Interviewer: The target is a 4-vinyl reductase 4VR domain-containing protein from Methanomicrobiales: MLHVKDFPIDTRWQIATRAFSRLVIAAGKQAQDQTTIPDTFHELADEILWIARDHNLPRESAAGIVQTLWIISTMLFGPAFETPYIKGFPEEAIIRLTRCPMYTEEFWASGSPGTIHAACCAYLASTIESLNPEFNLTVLHSRCSGDKFCEMVITRKKD

The starting minibinder is: SAKRRLSEIGDELRDLNEKNDPDGEYSLNFIPEEGEALTIFDKNGEEVKDIEEVLKNWPEEDKKEFLRLVEEGKEEFPKYLEEEEEERR

Predicted complex (target, then binder):
Amino acid sequence: MLHVKDFPIDTRWQIATRAFSRLVIAAGKQAQDQTTIPDTFHELADEILWIARDHNLPRESAAGIVQTLWIISTMLFGPAFETPYIKGFPEEAIIRLTRCPMYTEEFWASGSPGTIHAACCAYLASTIESLNPEFNLTVLHSRCSGDKFCEMVITRKKD
Amino acid sequence: SAKRRLSEIGDELRDLNEKNDPDGEYSLNFIPEEGEALTIFDKNGEEVKDIEEVLKNWPEEDKKEFLRLVEEGKEEFPKYLEEEEEERR
Repeated sequence: MLHVKDFPIDTRWQIATRAFSRLVIAAGKQAQDQTTIPDTFHELADEILWIARDHNLPRESAAGIVQTLWIISTMLFGPAFETPYIKGFPEEAIIRLTRCPMYTEEFWASGSPGTIHAACCAYLASTIESLNPEFNLTVLHSRCSGDKFCEMVITRKKD
Repeated sequence: SAKRRLSEIGDELRDLNEKNDPDGEYSLNFIPEEGEALTIFDKNGEEVKDIEEVLKNWPEEDKKEFLRLVEEGKEEFPKYLEEEEEERR
């Protein structure tokens, strides 16, 4: 292996996202027993906002936010997501996941389901707050908690 | 309301797709604010232009119900927009 170009682009992506997932899981250990989101996740969320702005990704409605969340999360965590369903309205959106690369790979390498869940929740909460603080994300179902799928709902905060 | 009916339509489309595509070959994005509401993607992230590609191996009853729901969604969308405008007043 004499050159980075000897690796296919998909392989480079897989390597980068696996390394990133391990760092996120490690940061998530800091979130597991705390009421506040670690600074690491706020720093990541700032970068996510920059990506969304730089590429004009939608974030003014729940439907826009869920699509932006999904696109960026796929880029950051890699290709093994299965999302059979997204439903989007201006004030409420739902995304269902049946496969997540962070759960499978990080379970083998660096964490328990509980640690992965904590990291996921910290990531989701900080990301939504950064993309648009007028909205909340609620985790309704989690494969890390034993459910058959993950399901998250994004809704506008009530006044 | 039209919003409630559109939300139910999306969930029924989801249920039919999960029943008939258990391996997740196709993903459904149901986002009514864009007129047709339903967009379908394959595993490569490419939009499926011909819905019959998705439905080709489905039982006839499920195909008919899926297509009926898609058409009902198109009928409900203008009602939804009208209701949204009235609530803003």

Designer: All structures and binding outcomes here are computer predictions, not measurements.

Interviewer: What does the binder substitution S7->W do to binding?

Designer: Negative, as predicted. In the first helix, S7 hydrogen-bonds to target K87 and rests against F89. Tryptophan keeps a backbone hydrogen bond to K87 and reaches target E92 and I94 too, but its bulk may suit this spot less than a small polar group. The starting design remains the parent.

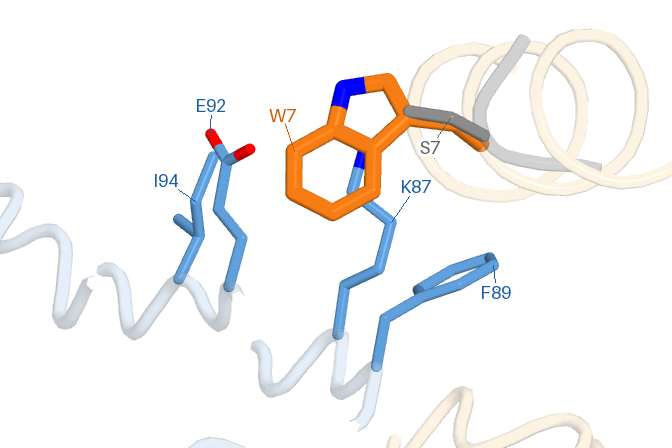
S7->W near target K87, F89, E92 and I94, with the old side chain gray, the new one orange and target residues blue. Throughout, dashed lines are the polar contacts of just the one model drawn; the description keeps to bonds found in a majority of the models.

Interviewer: Do D11->E, E18->R, D23->E and Y80->F together leave binding intact?

Designer: No, predicted binding is severely impaired, with no reliable placement on the target. In the parent, D11 and E18 form salt bridges with target K87 and R96, D23 grazes E82, and Y80 contacts F89. Arginine facing R96 could turn attraction into repulsion, though no single substitution can be blamed.

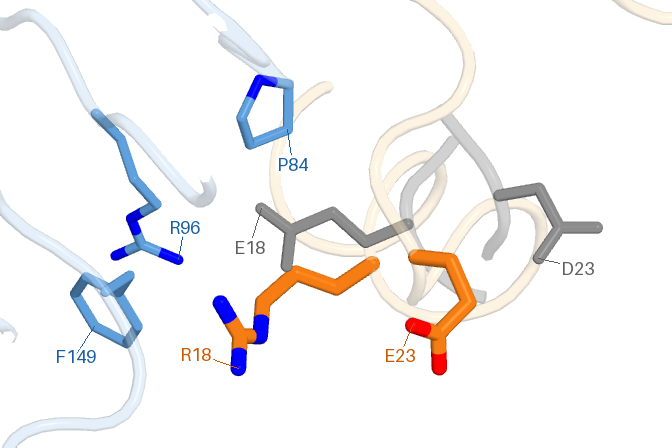
E18->R and D23->E, with target P84, R96 and F149.

Interviewer: How does L6->A affect binding strength?

Designer: Predicted strength falls sharply. Both side chains touch target F89 from the first helix, but the mutant loses binder K3's contact with that ring, while Y80 picks up target P90. Leucine's larger hydrophobic surface probably helps organize the packing here.

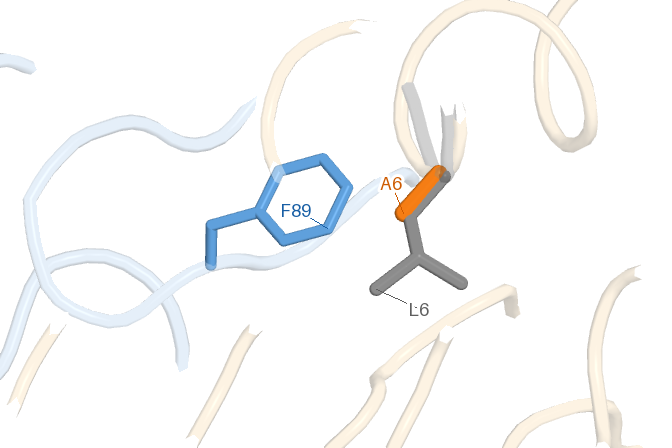
L6->A beside target F89.

Interviewer: What's the effect of combining K3->F, D11->R, R14->Q and P32->A?

Designer: Strongly negative in the prediction, and no dependable complex emerges. The parent's K3 and P32 lie against target F89, and its R14 against Y85. Replacing D11 with arginine swaps a salt-bridge partner of target K87 for a like charge, a plausible but unisolated cause.

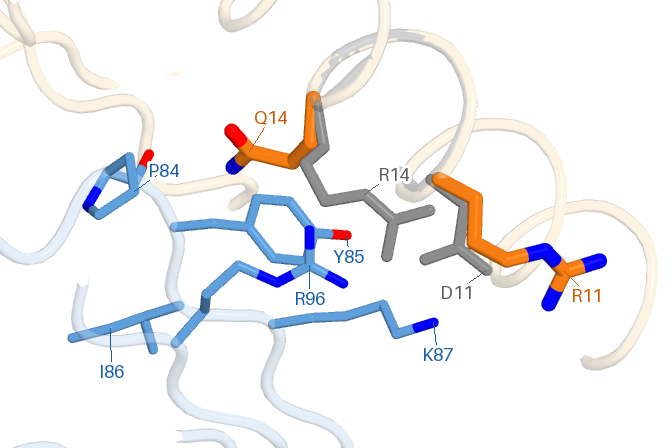
R14->Q and D11->R, laid onto the parent's pose, with target P84, Y85, I86, K87 and R96.

Interviewer: Does binding survive S7->D, G10->W, R14->T and F30->Q?

Designer: It is predicted to suffer badly, and the binder shifts position. D7 makes a salt bridge with target K87 while D11 loses its own. T14 hydrogen-bonds to target R96, and Q30 preserves the backbone pairing with I86 and G88. Where glycine offered only a backbone hydrogen bond to target Y85, W10 spreads across the surface from Y85 to R96. That bulk may displace the helix, despite the added contacts.

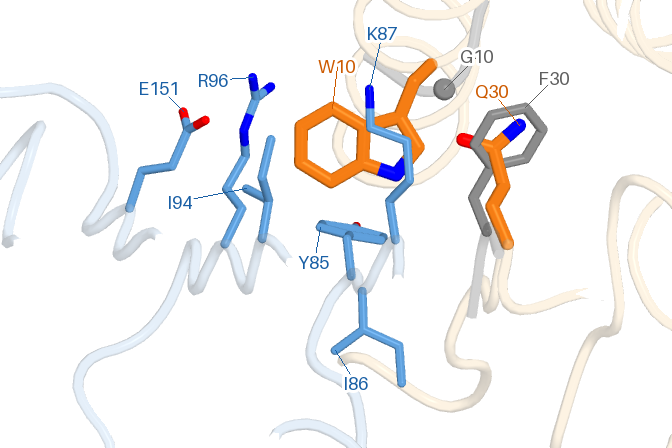
G10->W and F30->Q, with the old binder laid onto the new pose, and target Y85, I86, K87, I94, R96 and E151.

Interviewer: Identify the impact of R14->Q, N17->I, Y26->P and Y80->F.

Designer: Computed binding strength drops steeply. Q14 still contacts target Y85, and F80 touches F89 and P90. Positions 17 and 26, which only brushed target P84, make no lasting contact. More tellingly, binder L28 loses its backbone hydrogen bond to P84. Proline just ahead of that strand might distort the pairing, though it isn't tested alone.

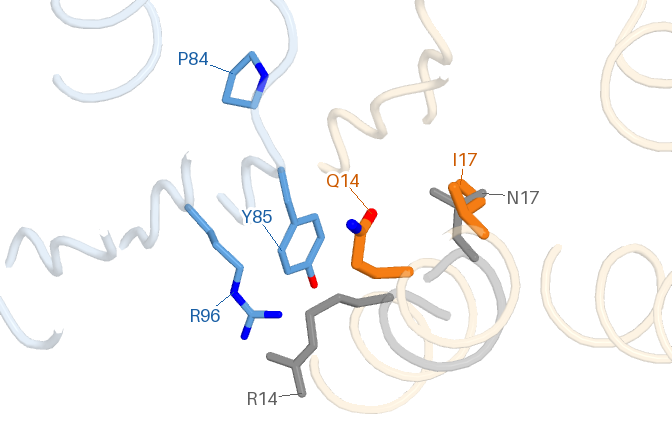
R14->Q and N17->I, with target P84, Y85 and R96.

Interviewer: And the effect of R14->K, in brief?

Designer: Very negative, by prediction. Like arginine, lysine lies against target Y85 with its positive charge near R96. Binder K3 lets go of target F89 and Y80 gains P90, but these changes don't readily explain so large a loss.

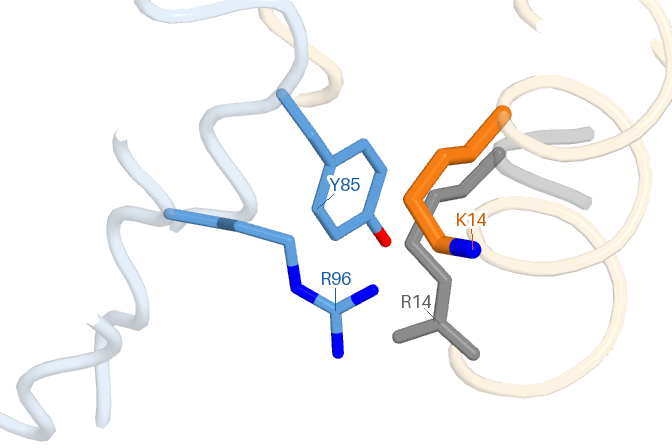
R14->K beside target Y85 and R96.

Interviewer: Does N29->H leave binding intact?

Designer: Yes, and predicted binding improves. On the binder's first strand, asparagine touches target I86, whereas histidine reaches both I86 and W70. Its flat ring likely fits this hydrophobic patch better than an amide. Binder S27 also gains a hydrogen bond to target T83, although L6 loses contact with F89. This mutant becomes the parent.

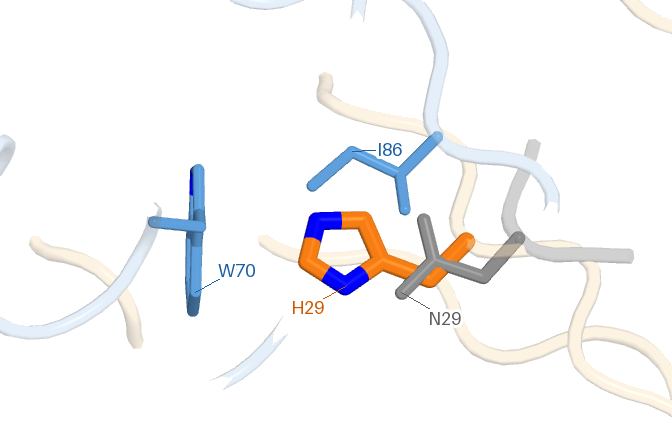
N29->H with target W70 and I86.

Interviewer: What happens to binding strength with G10->A, R14->Q, G24->N and G45->Y?

Designer: It is predicted to increase. A10 keeps the backbone hydrogen bond to target Y85 and adds packing against Y85 and K87. Q14 stays on Y85 without a positive charge beside R96. Two loop glycines that hardly met the target gain useful side chains: N24 hydrogen-bonds to target E82 and T98 and touches P84, while Y45 lies against W13 and T74. Any of these could help, so credit goes to the set, which joins H29 in the new parent.

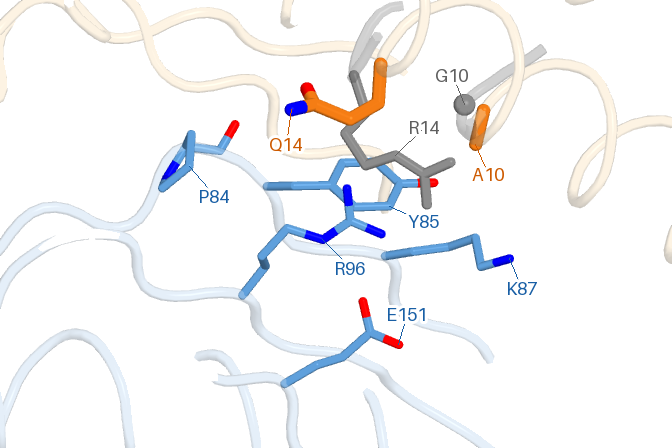
R14->Q and G10->A, with target P84, Y85, K87, R96 and E151.

Interviewer: What effect does E18->P have?

Designer: A strongly negative one, the model predicts. E18 forms salt bridges with target R96 and K148, and proline holds no steady contact. Binder D11 also loses its backbone hydrogen bond to target Y85. Proline removes the charge and tends to disrupt helices, and both probably matter.

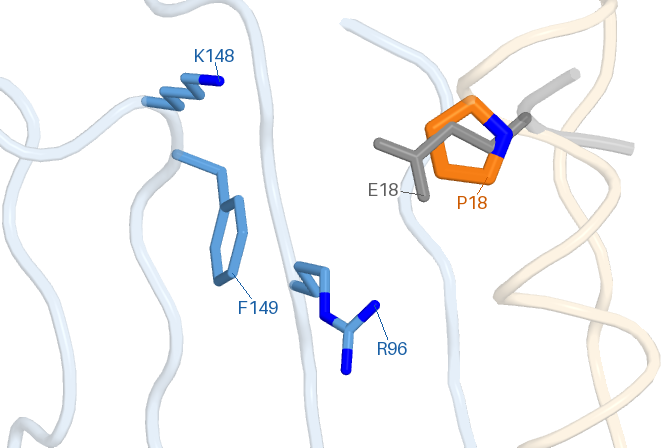
E18->P with target R96, K148 and F149.

Interviewer: Is binding preserved with S7->L, N24->S, P32->A and F41->M?

Designer: No, it is expected to be much weaker. L7 contacts target K87 and F89 but lacks serine's hydrogen bond. The shorter S24 gives up the bonds to target E82 and T98, and M41, on the second strand, loses phenylalanine's contact with W70. A32 gains a backbone bond to target G88, apparently too little to offset these losses.

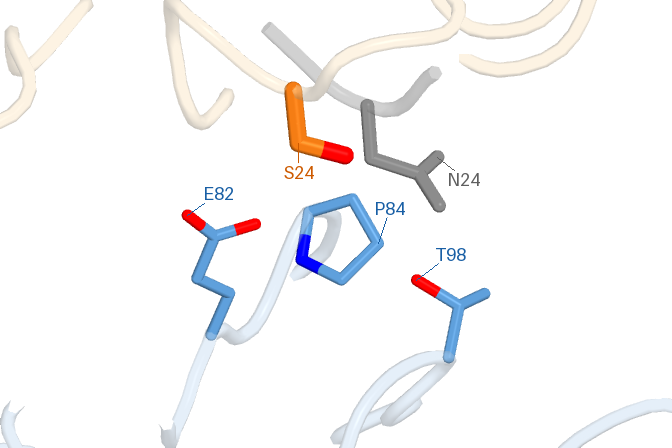
N24->S with target E82, P84 and T98.

Interviewer: How does binding strength respond to A10->L, E18->D, F30->H and F41->Y?

Designer: It decreases greatly in the prediction. L10, H30 and Y41 keep their predecessors' contacts, but the shorter D18 reaches only target R96, losing K148. Binder P32 also leaves target F89, and Y45 leaves W13. Crowding by leucine or the missing salt bridge might contribute, but the mutant can't separate them.

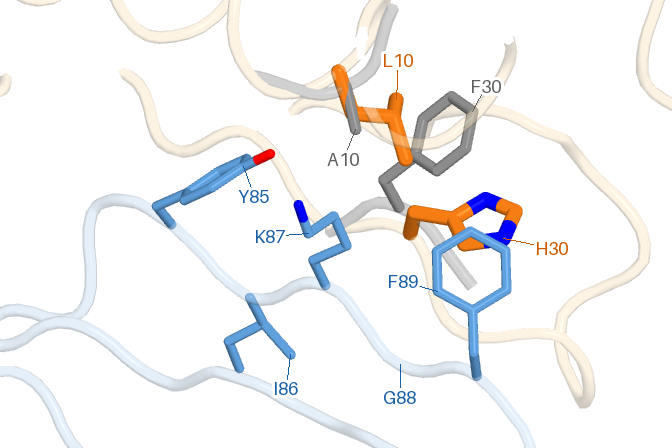
F30->H and A10->L, with target Y85, I86, K87, G88 and F89.

Interviewer: What's the effect of S7->L, D11->W, H29->M and I31->S?

Designer: Heavily negative, as modelled, with no trustworthy binding position. The substitutions remove the polar side chains with which S7 and D11 engage target K87, the H29 ring against W70 and I86, and the hydrophobic I31 against Q67 and I86. Weakening the helix and strand contacts together is probably too much.

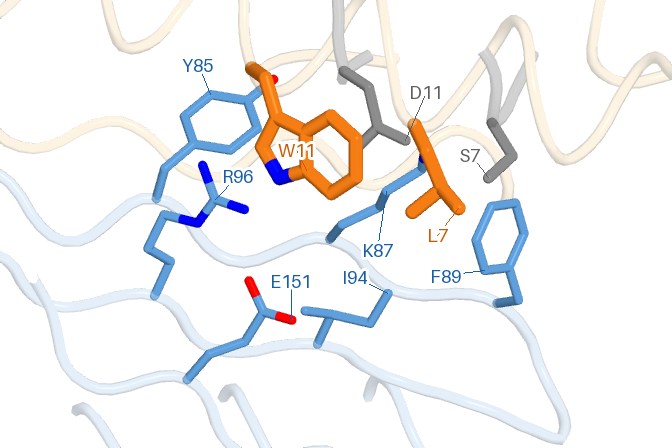
D11->W and S7->L, with target Y85, K87, F89, I94, R96 and E151.

Interviewer: Does Y80->I leave binding intact?

Designer: No, it greatly impairs predicted binding. Isoleucine still touches target F89 from the third helix, but binder D11 and L28 lose backbone hydrogen bonds to target Y85 and P84. A branched side chain may support the overall arrangement less well than a flat ring.

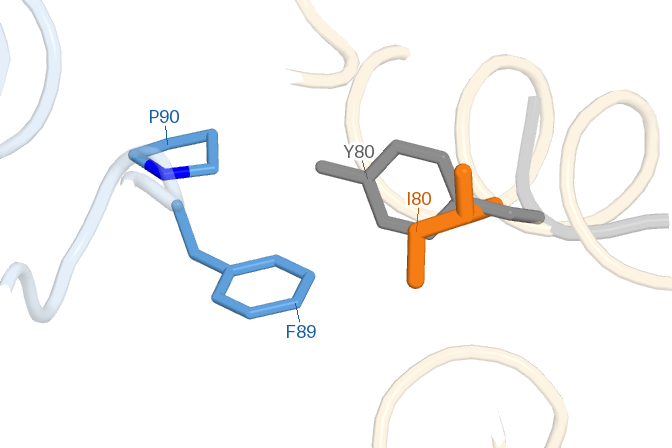
Y80->I with target F89 and P90.

Interviewer: Identify the impact of Y80->F on binding strength.

Designer: Predicted strength is essentially unaffected. Phenylalanine keeps the contact with target F89 and adds P90. Set beside isoleucine, this suggests that the ring matters and the hydroxyl is dispensable. The parent keeps its tyrosine.

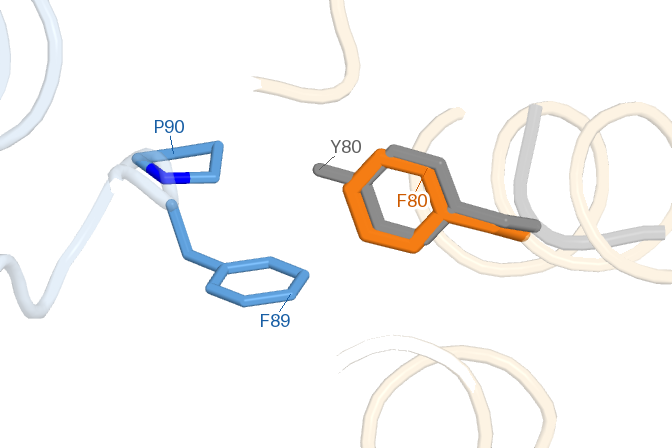
Y80->F with target F89 and P90.

Interviewer: Which design is best overall?

Designer: The one carrying G10->A, R14->Q, G24->N, N29->H and G45->Y, with a confidently modelled interface and far better predicted binding than the start: SAKRRLSEIADELQDLNEKNDPDNEYSLHFIPEEGEALTIFDKNYEEVKDIEEVLKNWPEEDKKEFLRLVEEGKEEFPKYLEEEEEERR

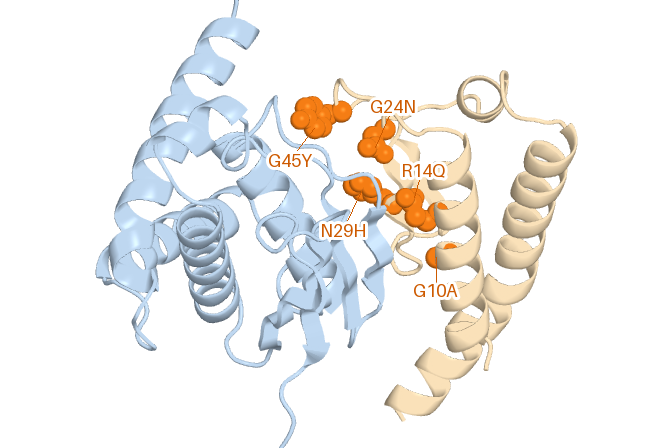
The final complex, with the target pale blue, the binder pale orange and side chains that differ from the start as orange spheres.

Interviewer: What does this target want from a binder?

Designer: The predictions favor a strand whose backbone, at binder L28 and F30, pairs with target P84, I86 and G88, with histidine at 29 reaching W70 and I86. Alongside it, they favor a helix with small residues at 7 and 10, and acids at 11 and 18 facing target K87, R96 and K148. Around target F89, they favor leucine at binder position 6 and an aromatic ring at 80. Alanine at 10, neutral glutamine at 14, hydrogen-bonding asparagine at 24 and tyrosine at 45 are supported only as a group.

They disfavor tryptophan at 7, lysine at 14, proline at 18 and shrinking L6. Less certainly, since these come only in combinations, they argue against bulk at 10, positive charges at 11 or 18, and proline just before the pairing strand.